The target is a TIGR01244 family phosphatase from Phyllobacteriaceae.

Target sequence: MDFSNGVIRMDYRELDGALAVGPQIMPEDVATLAAKGIRMLVCNRPDGEEADQPEFAAIEAAAEGQGIATVYLPVTGQTMGPEVAARFREILDAADGPVFAYCRSGTRTTYLWSIGELLNGRAPAEVVALAGRAGYDVSALAQRFSSPG

Starting minibinder sequence: FFFFFPFADERERRRIERGLRIMQREIRHHLELIRSQKGGGKKAEEFEREAERLLSDLVRELKEAIEKGADEEELKRIIMEYFDALIRLVVKYD

Co-folded model of the target and the binder:
Amino acid sequence: MDFSNGVIRMDYRELDGALAVGPQIMPEDVATLAAKGIRMLVCNRPDGEEADQPEFAAIEAAAEGQGIATVYLPVTGQTMGPEVAARFREILDAADGPVFAYCRSGTRTTYLWSIGELLNGRAPAEVVALAGRAGYDVSALAQRFSSPG
Amino acid sequence: FFFFFPFADERERRRIERGLRIMQREIRHHLELIRSQKGGGKKAEEFEREAERLLSDLVRELKEAIEKGADEEELKRIIMEYFDALIRLVVKYD
């Protein structure tokens, strides 16, 4: 068994229904995502954050070769919030199949998903549990955006 | 006559203080998880410094508001602003 396949090379975390998340991917990972049935990639990481980061255009070109749609929705600490989360939710709702979304670590993407779910009335405990099983702590968002009242 | 009310109600003050301790514990848990995932580099040091400043500001603001007789709505606003700032800080250092 090749030690580097699947466990080390690509970090893929099912979050909820047809959405999976993870850290930065490389162009060569796109074929693996295609084989998993992914129909859309969403990038939440601005180009140029780190020197060894692939440009979004390289991911986009690889996705085109696989018939996978792409969306560039970069998020920083200054833009994270309900407005960009609503945009992310609209993108997910418009997808015609399973979505993989990523940033540097998967944290920003999971935050966007969490805010959208919480603002649309999903139980905070369920959102926290789903993100936690994927390896992301969204307890701060549950504190900020839950209003069961 | 004389009376002295440094706080509106002792039972209410105890309830508020207990809520503050629970909240502080939850925040500490979140910060520890975040710090453990960032390792020991410059990003993690900057995150830790700013996160400590945000928490210090929260505690100071809540204590000041309580001493001034702030209602639950004002205290909730202060807490929500803190969590907004923390969420953005986590993303800034992602």
């Amino acid at each position: 068994m090749d030690f580097s396949n699947g466990v080390i090379r690509m970090d893929y975390r099912e979050l909820d229904g047809a959405l999976a998340v993870g850290p930065q991917i490389m162009p060569e990972d796109v074929a693996t995502l295609a084989a998993k049935g992914i129909r859309m990639l969403v990038c939440n990481r601005p180009d140029g954050e780190e020197a060894d980061q692939p440009e979004f255009a390289a991911i986009e070109a690889a996705a085109e070769g696989q018939g996978i749609a792409t969306v560039y929705l970069p998020v920083t600490g200054q833009t994270m919030g309900p407005e960009v989360a609503a945009r992310f939710r609209e993108i997910l709702d418009a997808a015609d199949g399973p979505v993989f979304a990523y940033c540097r670590s998967g944290t920003r993407t999971t935050y966007l998903w969490s805010i959208g779910e919480l603002l649309n009335g999903r139980a905070p405990a369920e959102v926290v549990a789903l993100a936690g099983r994927a390896g992301y702590d969204v307890s701060a968002l549950a504190q900020r955006f839950s209003s069961p009242g | 006559f004389f009376f002295f009310f440094p706080f509106a109600d002792e039972r209410e003050r105890r309830r508020i203080e207990r809520g503050l301790r629970i909240m502080q514990r939850e925040i500490r848990h979140h910060l520890e998880l975040i710090r453990s995932q960032k390792g020991g580099g410059k990003k993690a040091e900057e995150f830790e410094r700013e996160a400590e400043r945000l928490l210090s500001d929260l505690v100071r603001e809540l204590k000041e508001a309580i001493e001034k007789g702030a209602d639950e709505e004002e205290l909730k606003r202060i807490i929500m602003e803190y969590f907004d700032a923390l969420i953005r800080l986590v993303v800034k250092y992602d």

All structures and outcomes here are computed predictions rather than measurements, and real binding may differ.

## Candidate 1: Gly19, Gln37 and Val90

Serine in place of the binder's Gly19, methionine in place of Gln37 and isoleucine in place of Val90 are together predicted to be harmless. Position 19 makes no lasting target contact either way, and position 37 only grazes the surface. Ile90, on helix 3, rests against target Tyr111 as valine does, so its extra carbon finds no new partner. The starting sequence remains the working design.

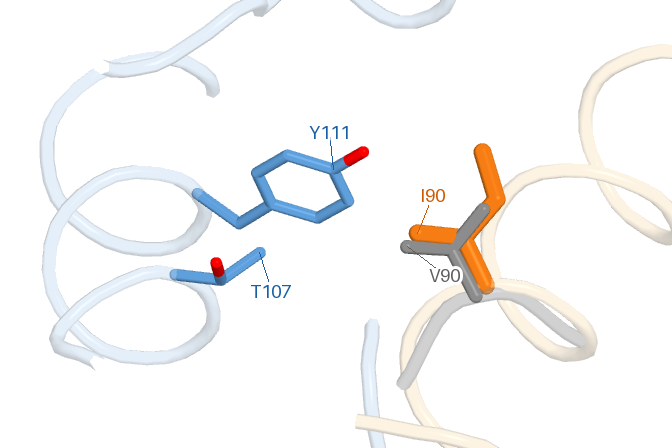
Isoleucine in place of Val90 near target Thr107 and Tyr111, with the old side chain gray, the new one orange and target residues blue. Dashes in these pictures mark polar contacts in a single prediction; the text goes by what most predictions agree on, which may be fewer bonds.

## Candidate 2: Arg25

Lysine in place of Arg25 leaves predicted binding about the same. The mutation preserves a positive charge on helix 1, where neither side chain steadily engages the target. Arg25 stays.

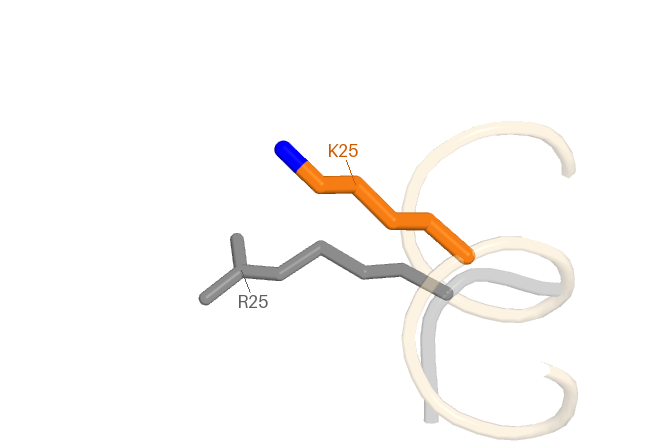
Lysine in place of Arg25, with no target residue near enough to draw.

## Candidate 3: Phe83, Asp84 and Asp94

Tyrosine in place of Phe83, with glutamate in place of both Asp84 and Asp94, is predicted to diminish binding. Tyr83 retains the packing against target Ala140, Gln143 and Arg144, while Glu84 keeps the salt bridge to Arg144 but stops packing against it.

At the binder's C-terminus, Asp94 hydrogen-bonds to target Ser105 and pairs with Arg108. Glu94 keeps both interactions and adds contacts from target Cys103 to Arg108, including backbone hydrogen bonds. Longer, more flexible acids may cost more to hold in place, but no single mutation can be blamed. None is kept.

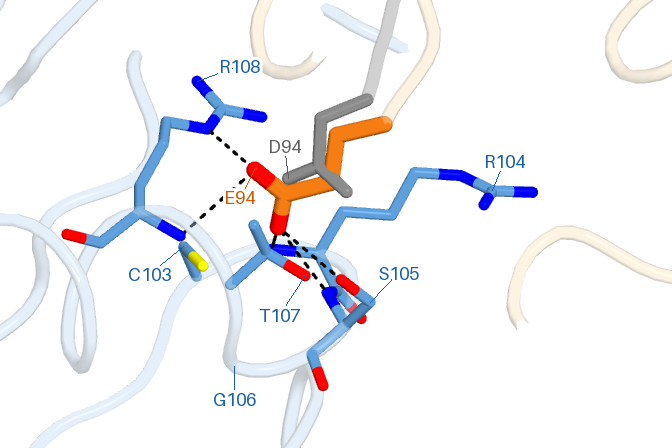
Glutamate in place of Asp94 beside target residues Cys103 through Arg108.

## Candidate 4: Met80

The calculation is indifferent to arginine in place of the binder's Met80. Both side chains lie against target Arg144, although arginine brings a like charge close to it. Its long aliphatic stem may preserve enough packing to make the charge tolerable. The working design is unchanged.

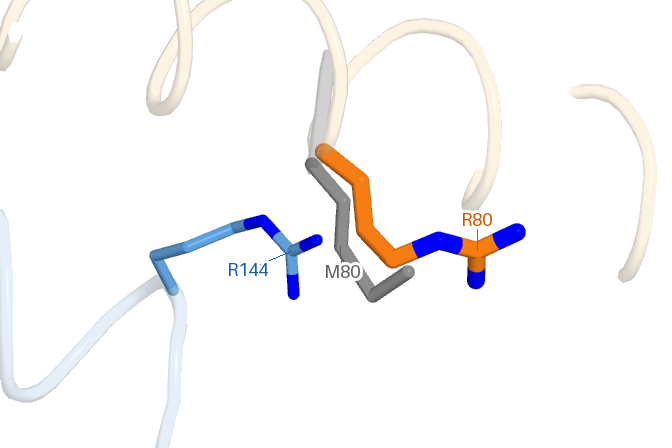
Arginine in place of binder Met80 next to target Arg144.

## Candidate 5: Asp94

Alanine in place of Asp94 is predicted to be harmless. The salt bridge to target Arg108 disappears, but Ala94 hydrogen-bonds to target Ser105 through its backbone and touches Thr107. The binder also shifts: its Ile22 meets target Ser139 and Gln143, its Arg25 pairs with target Asp137, and its Ile87 leaves target Ala140. These gains and losses may cancel out. Asp94 is retained.

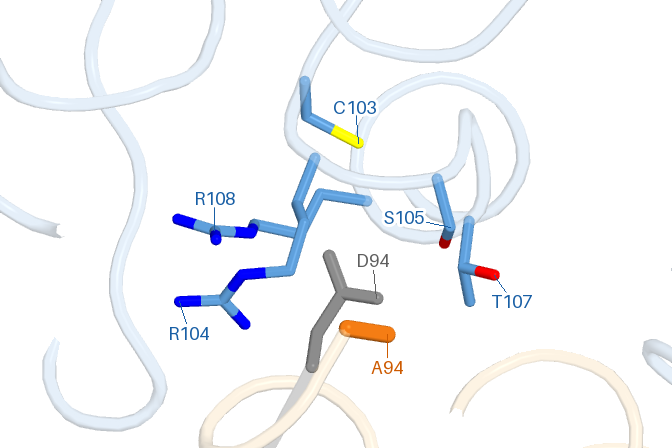
Alanine in place of Asp94 near target Ser105, Thr107 and Arg108.

## Candidate 6: Arg88, Lys92 and Asp94

Glutamine in place of Arg88, threonine in place of Lys92 and isoleucine in place of Asp94 are strongly disfavored by the calculation. Gln88 still lies on target Gly77 but lacks arginine's hydrogen bond to the Gln78 backbone, and position 92 remains marginal. Ile94 touches target Thr107, giving up the bonds to Ser105 and Arg108. Elsewhere, binder Ile87 loses target Ala140, while binder Glu26 gains contacts with Tyr111 and Ala140 but approaches the like-charged Asp137.

A branched hydrophobic side chain may suit the polar site around Ser105 poorly, though its effect is not isolated. The set is dropped.

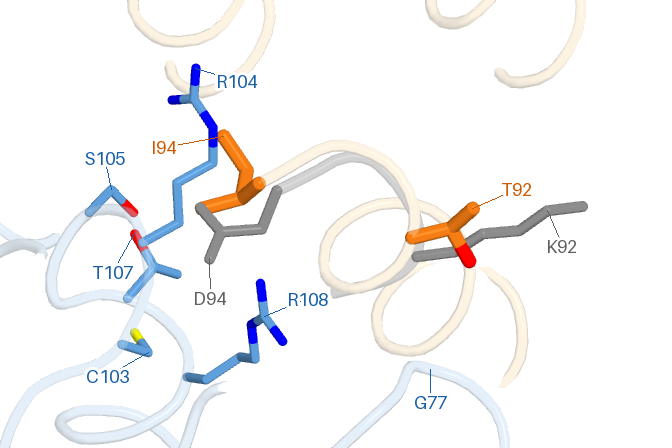
Isoleucine in place of Asp94 and threonine in place of Lys92, with target Gly77, Ser105, Thr107 and Arg108.

## Candidate 7: Arg88

With alanine in place of Arg88, predicted binding hardly moves. Alanine still packs against target Gly77 but cannot hydrogen-bond to the Gln78 backbone. That bond therefore seems dispensable, and its loss alone is unlikely to explain candidate 6. Arg88 remains in the working design.

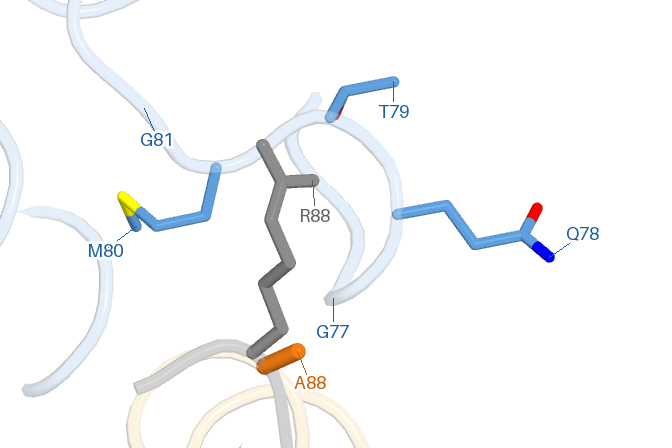
Alanine in place of Arg88 alongside target residues Gly77 through Gly81.

## Candidate 8: Met80

Leucine in place of the binder's Met80 is neither favored nor disfavored by the calculation. It leans on target Arg144 just as methionine does, suggesting that the contact needs neither sulfur nor an unbranched chain. The mutation is not carried forward.

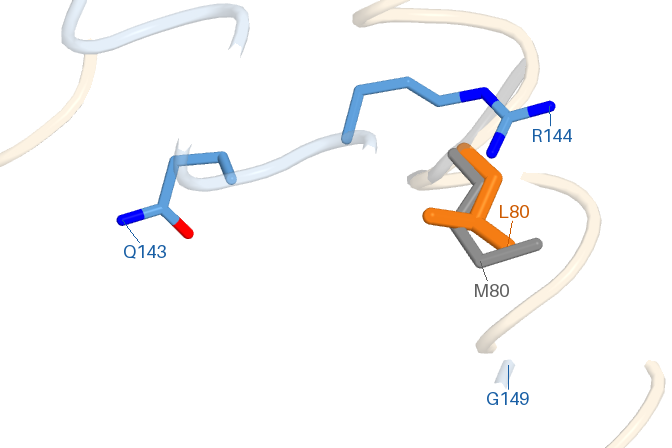
Leucine in place of binder Met80 near target Gln143, Arg144 and Gly149.

## Candidate 9: Leu33, Leu86 and Asp94

Phenylalanine in place of Leu33, tyrosine in place of Leu86 and isoleucine in place of Asp94 are predicted to diminish binding sharply. Phe33 reaches target Ser105, whereas leucine only brushes Asp137, and position 86 still just skims target Ala140. Ile94 contacts target Thr107 and bonds to Ser105 through its backbone, but the Arg108 salt bridge is gone.

The binder repositions, bringing its Ile22 onto target Ser139, taking its Ile87 off Ala140 and setting its Glu26 against the negative Asp137. The resemblance to candidate 6 casts suspicion on Ile94 without proving it responsible. All three mutations are discarded.

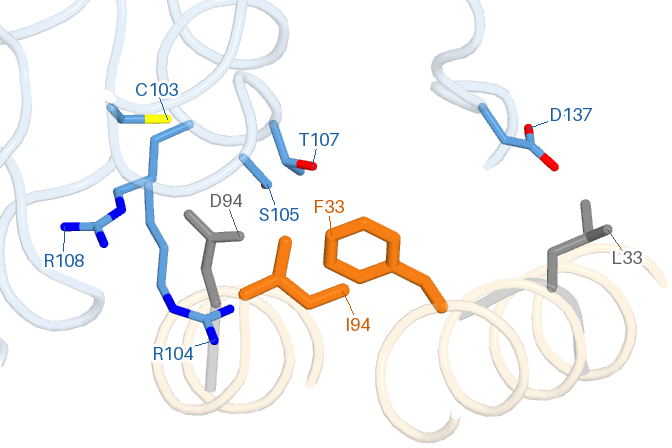
Isoleucine in place of Asp94 and phenylalanine in place of Leu33, with target Ser105, Thr107, Arg108 and Asp137.

## Candidate 10: Leu33, Val91 and Lys92

Tyrosine in place of both Leu33 and Val91, with arginine in place of Lys92, is predicted to be very harmful. The binder cannot be placed reliably, so there are no new contacts to interpret. In the working design, Leu33 and Lys92 are peripheral, while Val91 nestles among target Thr76, Gly77, Met80, Arg108 and Tyr111. Tyrosine plausibly overfills that pocket, although the other mutations may contribute. The working design stands.

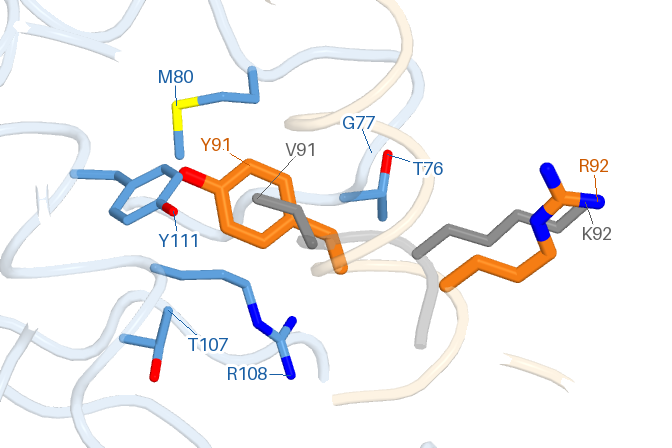
Tyrosine in place of Val91 and arginine in place of Lys92, with target Thr76, Gly77, Met80, Arg108 and Tyr111.

## Candidate 11: Leu33

Asparagine in place of Leu33 is predicted to be harmless. Both residues make only glancing contact with target Asp137, so the polar side chain probably has little interface packing to disturb. Leu33 stays.

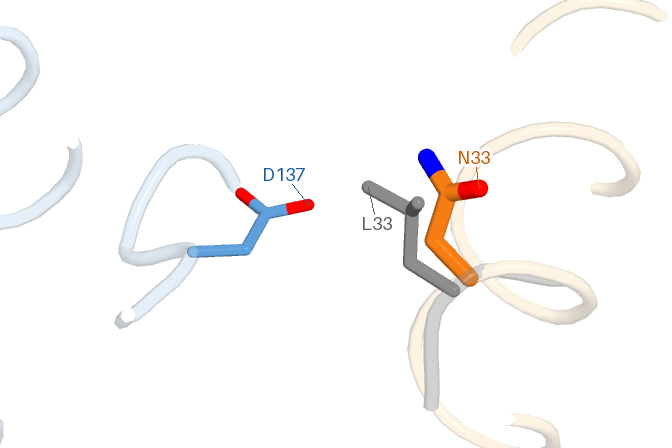
Asparagine in place of Leu33 near target Asp137.

## Candidate 12: His29, Met80 and Phe83

Asparagine in place of the binder's His29, glutamine in place of Met80 and leucine in place of Phe83 are predicted to boost binding. Position 29 has no stable partner before or after, Gln80 keeps the contact with target Arg144, and Leu83 covers target Ala140, Gln143 and Arg144 as phenylalanine does.

Leucine may sit more comfortably against this target helix, but the unchanged partners do not explain the gain, and the credit belongs to the set. All three mutations enter the working design.

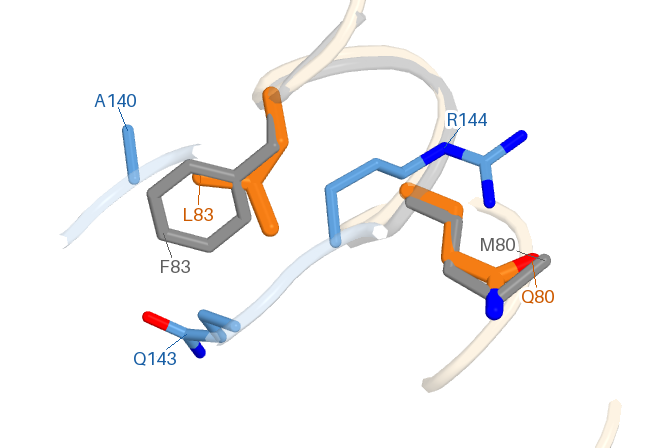
Leucine in place of Phe83 and glutamine in place of binder Met80, facing target Ala140, Gln143 and Arg144.

## Candidate 13: Lys43, Leu55 and Lys76

Arginine in place of Lys43, lysine in place of Leu55 and asparagine in place of Lys76 leave the prediction level with the new working design. On helix 2, Arg43 trades lysine's salt bridge with target Glu50 for packing against Arg104, a like charge that is close in both designs. Neither Lys55 nor Asn76 holds a target contact. Binder Glu26 and Asn29 reach target Ala140 and Asp137 respectively, while binder Leu83 slips off Ala140. The exchanges appear to balance, and the set is not adopted.

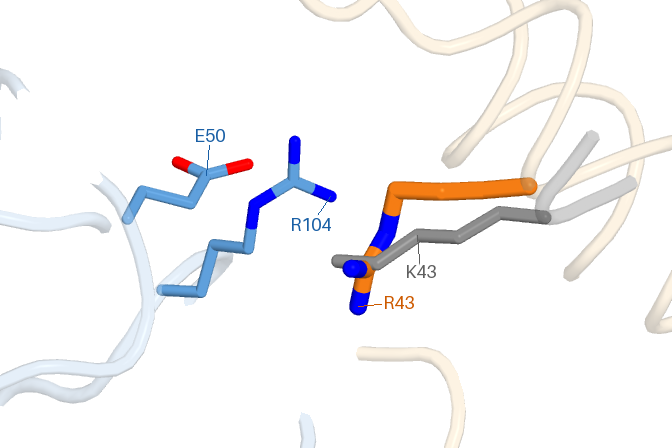
Arginine in place of Lys43 with target Glu50 and Arg104.

## Candidate 14: Val90

Isoleucine in place of Val90, now on its own, is predicted to be harmless. Packing against target Tyr111 persists, and binder Glu26 and Asn29 pick up contacts with target Ala140 and Asp137 to no evident benefit. As in candidate 1, the site seems to accept either branched aliphatic residue. Val90 is kept.

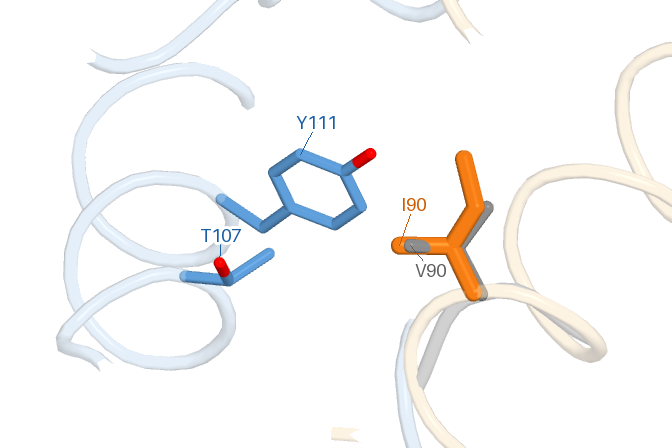
Isoleucine in place of Val90 beside target Thr107 and Tyr111.

## Candidate 15: Lys76, Arg88 and Val90

Isoleucine in place of Lys76, asparagine in place of Arg88 and tyrosine in place of Val90 are disfavored by the calculation. Ile76 has no lasting partner, Asn88 still meets target Gly77, and Tyr90 still meets target Tyr111. Farther away, binder Glu26 settles against target Asp137 and Ser139, and binder Lys43 loses its salt bridge to Glu50.

Since position 88 tolerates alanine, the bulky ring at 90 is a reasonable suspect, perhaps nudging the binder out of position. Its effect is not separated from the others, and none is retained.

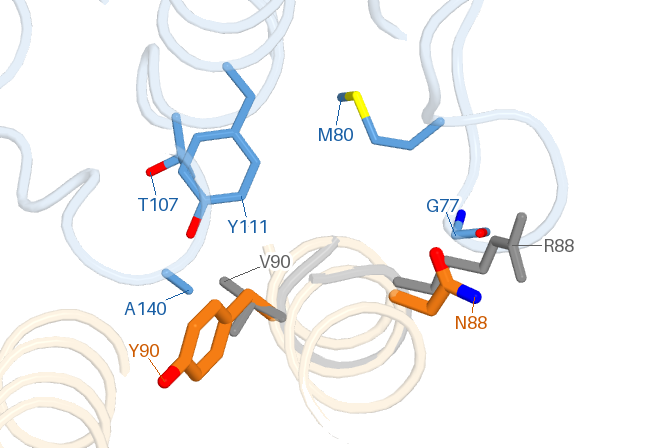
Asparagine in place of Arg88 and tyrosine in place of Val90, with target Gly77, Met80, Tyr111 and Ala140.

## Candidate 16: Leu83, Arg88 and Asp94

Aspartate in place of Leu83, tyrosine in place of Arg88 and histidine in place of Asp94 are predicted to diminish binding greatly. Asp83 hydrogen-bonds to target Gln143 but forfeits leucine's packing across Ala140, Gln143 and Arg144. Tyr88 spreads from target Gly77 onto Gln78. His94 bonds to target Ser105 and Thr107 without the Arg108 salt bridge, and binder Glu26 moves against target Asp137, Ser139 and Ala140.

The new polar contacts may be poor compensation for lost hydrophobic packing at 83, and histidine's bulk could add to the cost. The set is rejected.

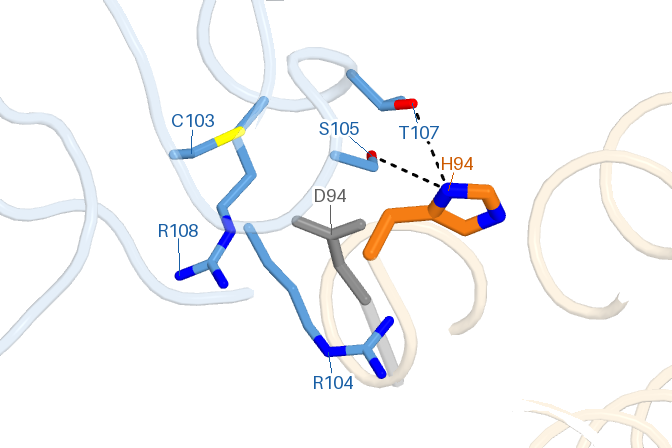
Histidine in place of Asp94 near target Ser105, Thr107 and Arg108.

## Candidate 17: Gln80

Tyrosine in place of Gln80 makes no appreciable difference to the calculation. The ring rests on target Arg144, as methionine, arginine, leucine and glutamine all do, which suggests a contact with little chemical preference. Gln80 stays.

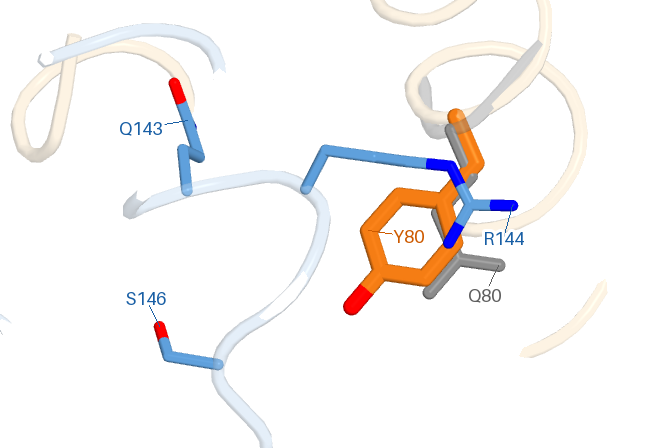
Tyrosine in place of Gln80 near target Gln143, Arg144 and Ser146.

## Candidate 18: Glu26

Threonine in place of Glu26 is predicted to be helpful. Glutamate has no consistent target contact in the working design, whereas threonine lightly touches target Tyr111, Asp137, Ser139 and Ala140. Binder Asn29 also comes to rest on Asp137.

A short, uncharged side chain may let helix 1 approach this acidic spot more easily. The Asn29 contact alone is an unlikely explanation, because it also appears in candidates 13 and 14 without a gain. Thr26 joins the working design.

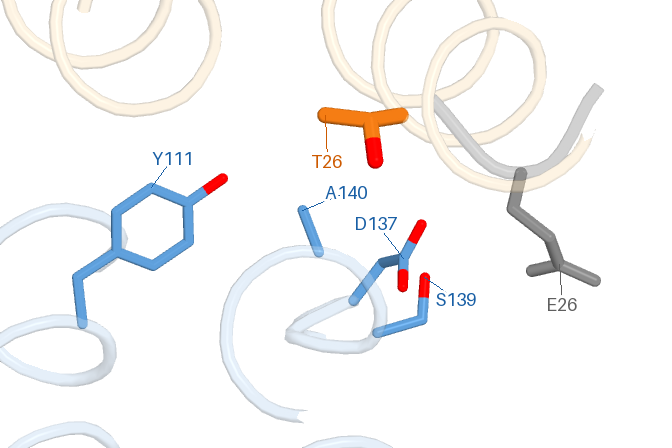
Threonine in place of Glu26, with the old binder overlaid on the new pose, near target Tyr111, Asp137, Ser139 and Ala140.

## What the predictions favor

The best design overall is candidate 18, which differs from the start by Thr26, Asn29, Gln80 and Leu83. The calculation strongly favors it over the starting design, and its interface is predicted with confidence.

Final sequence: FFFFFPFADERERRRIERGLRIMQRTIRNHLELIRSQKGGGKKAEEFEREAERLLSDLVRELKEAIEKGADEEELKRIIQEYLDALIRLVVKYD

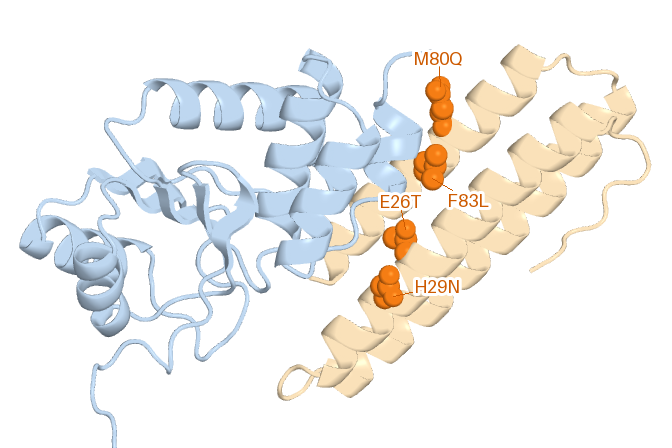
The whole final complex, with the target pale blue, the binder pale orange and side chains that differ from the start as orange spheres.

The predictions favor an interface carried by aliphatic side chains on binder helix 3. Leu83 covers target Ala140, Gln143 and Arg144, and Ile87 spans target Tyr111, Ala140, Leu141 and Arg144. Valine or isoleucine at 90 meets target Tyr111, and Val91 fills the neighboring pocket. Acids flank this core, with Asp84 pairing with target Arg144 and Asp94 with target Arg108, although alanine can stand in at 94. Binder positions 80 and 88 appear permissive.

On helix 1, the calculation prefers small, neutral threonine to glutamate at 26. In the final model, binder Ile22 lies on target Ser139, Ala140 and Gln143, while binder Arg25 and Asn29 offer charged and polar partners to target Asp137. Binder Leu33, Gln37 and Lys43 reach target Ser105, Arg104 and Glu50 respectively, though each tolerates a substitution in earlier designs.

The predictions argue against tyrosine at 90 or 91, aspartate at 83, and the larger glutamate, isoleucine or histidine at 94. Each of these warnings is inferred from combined mutations. Extra contacts alone do not reliably improve the prediction: the favored pattern is compact hydrophobic packing, short flanking acids and no negative charge facing target Asp137.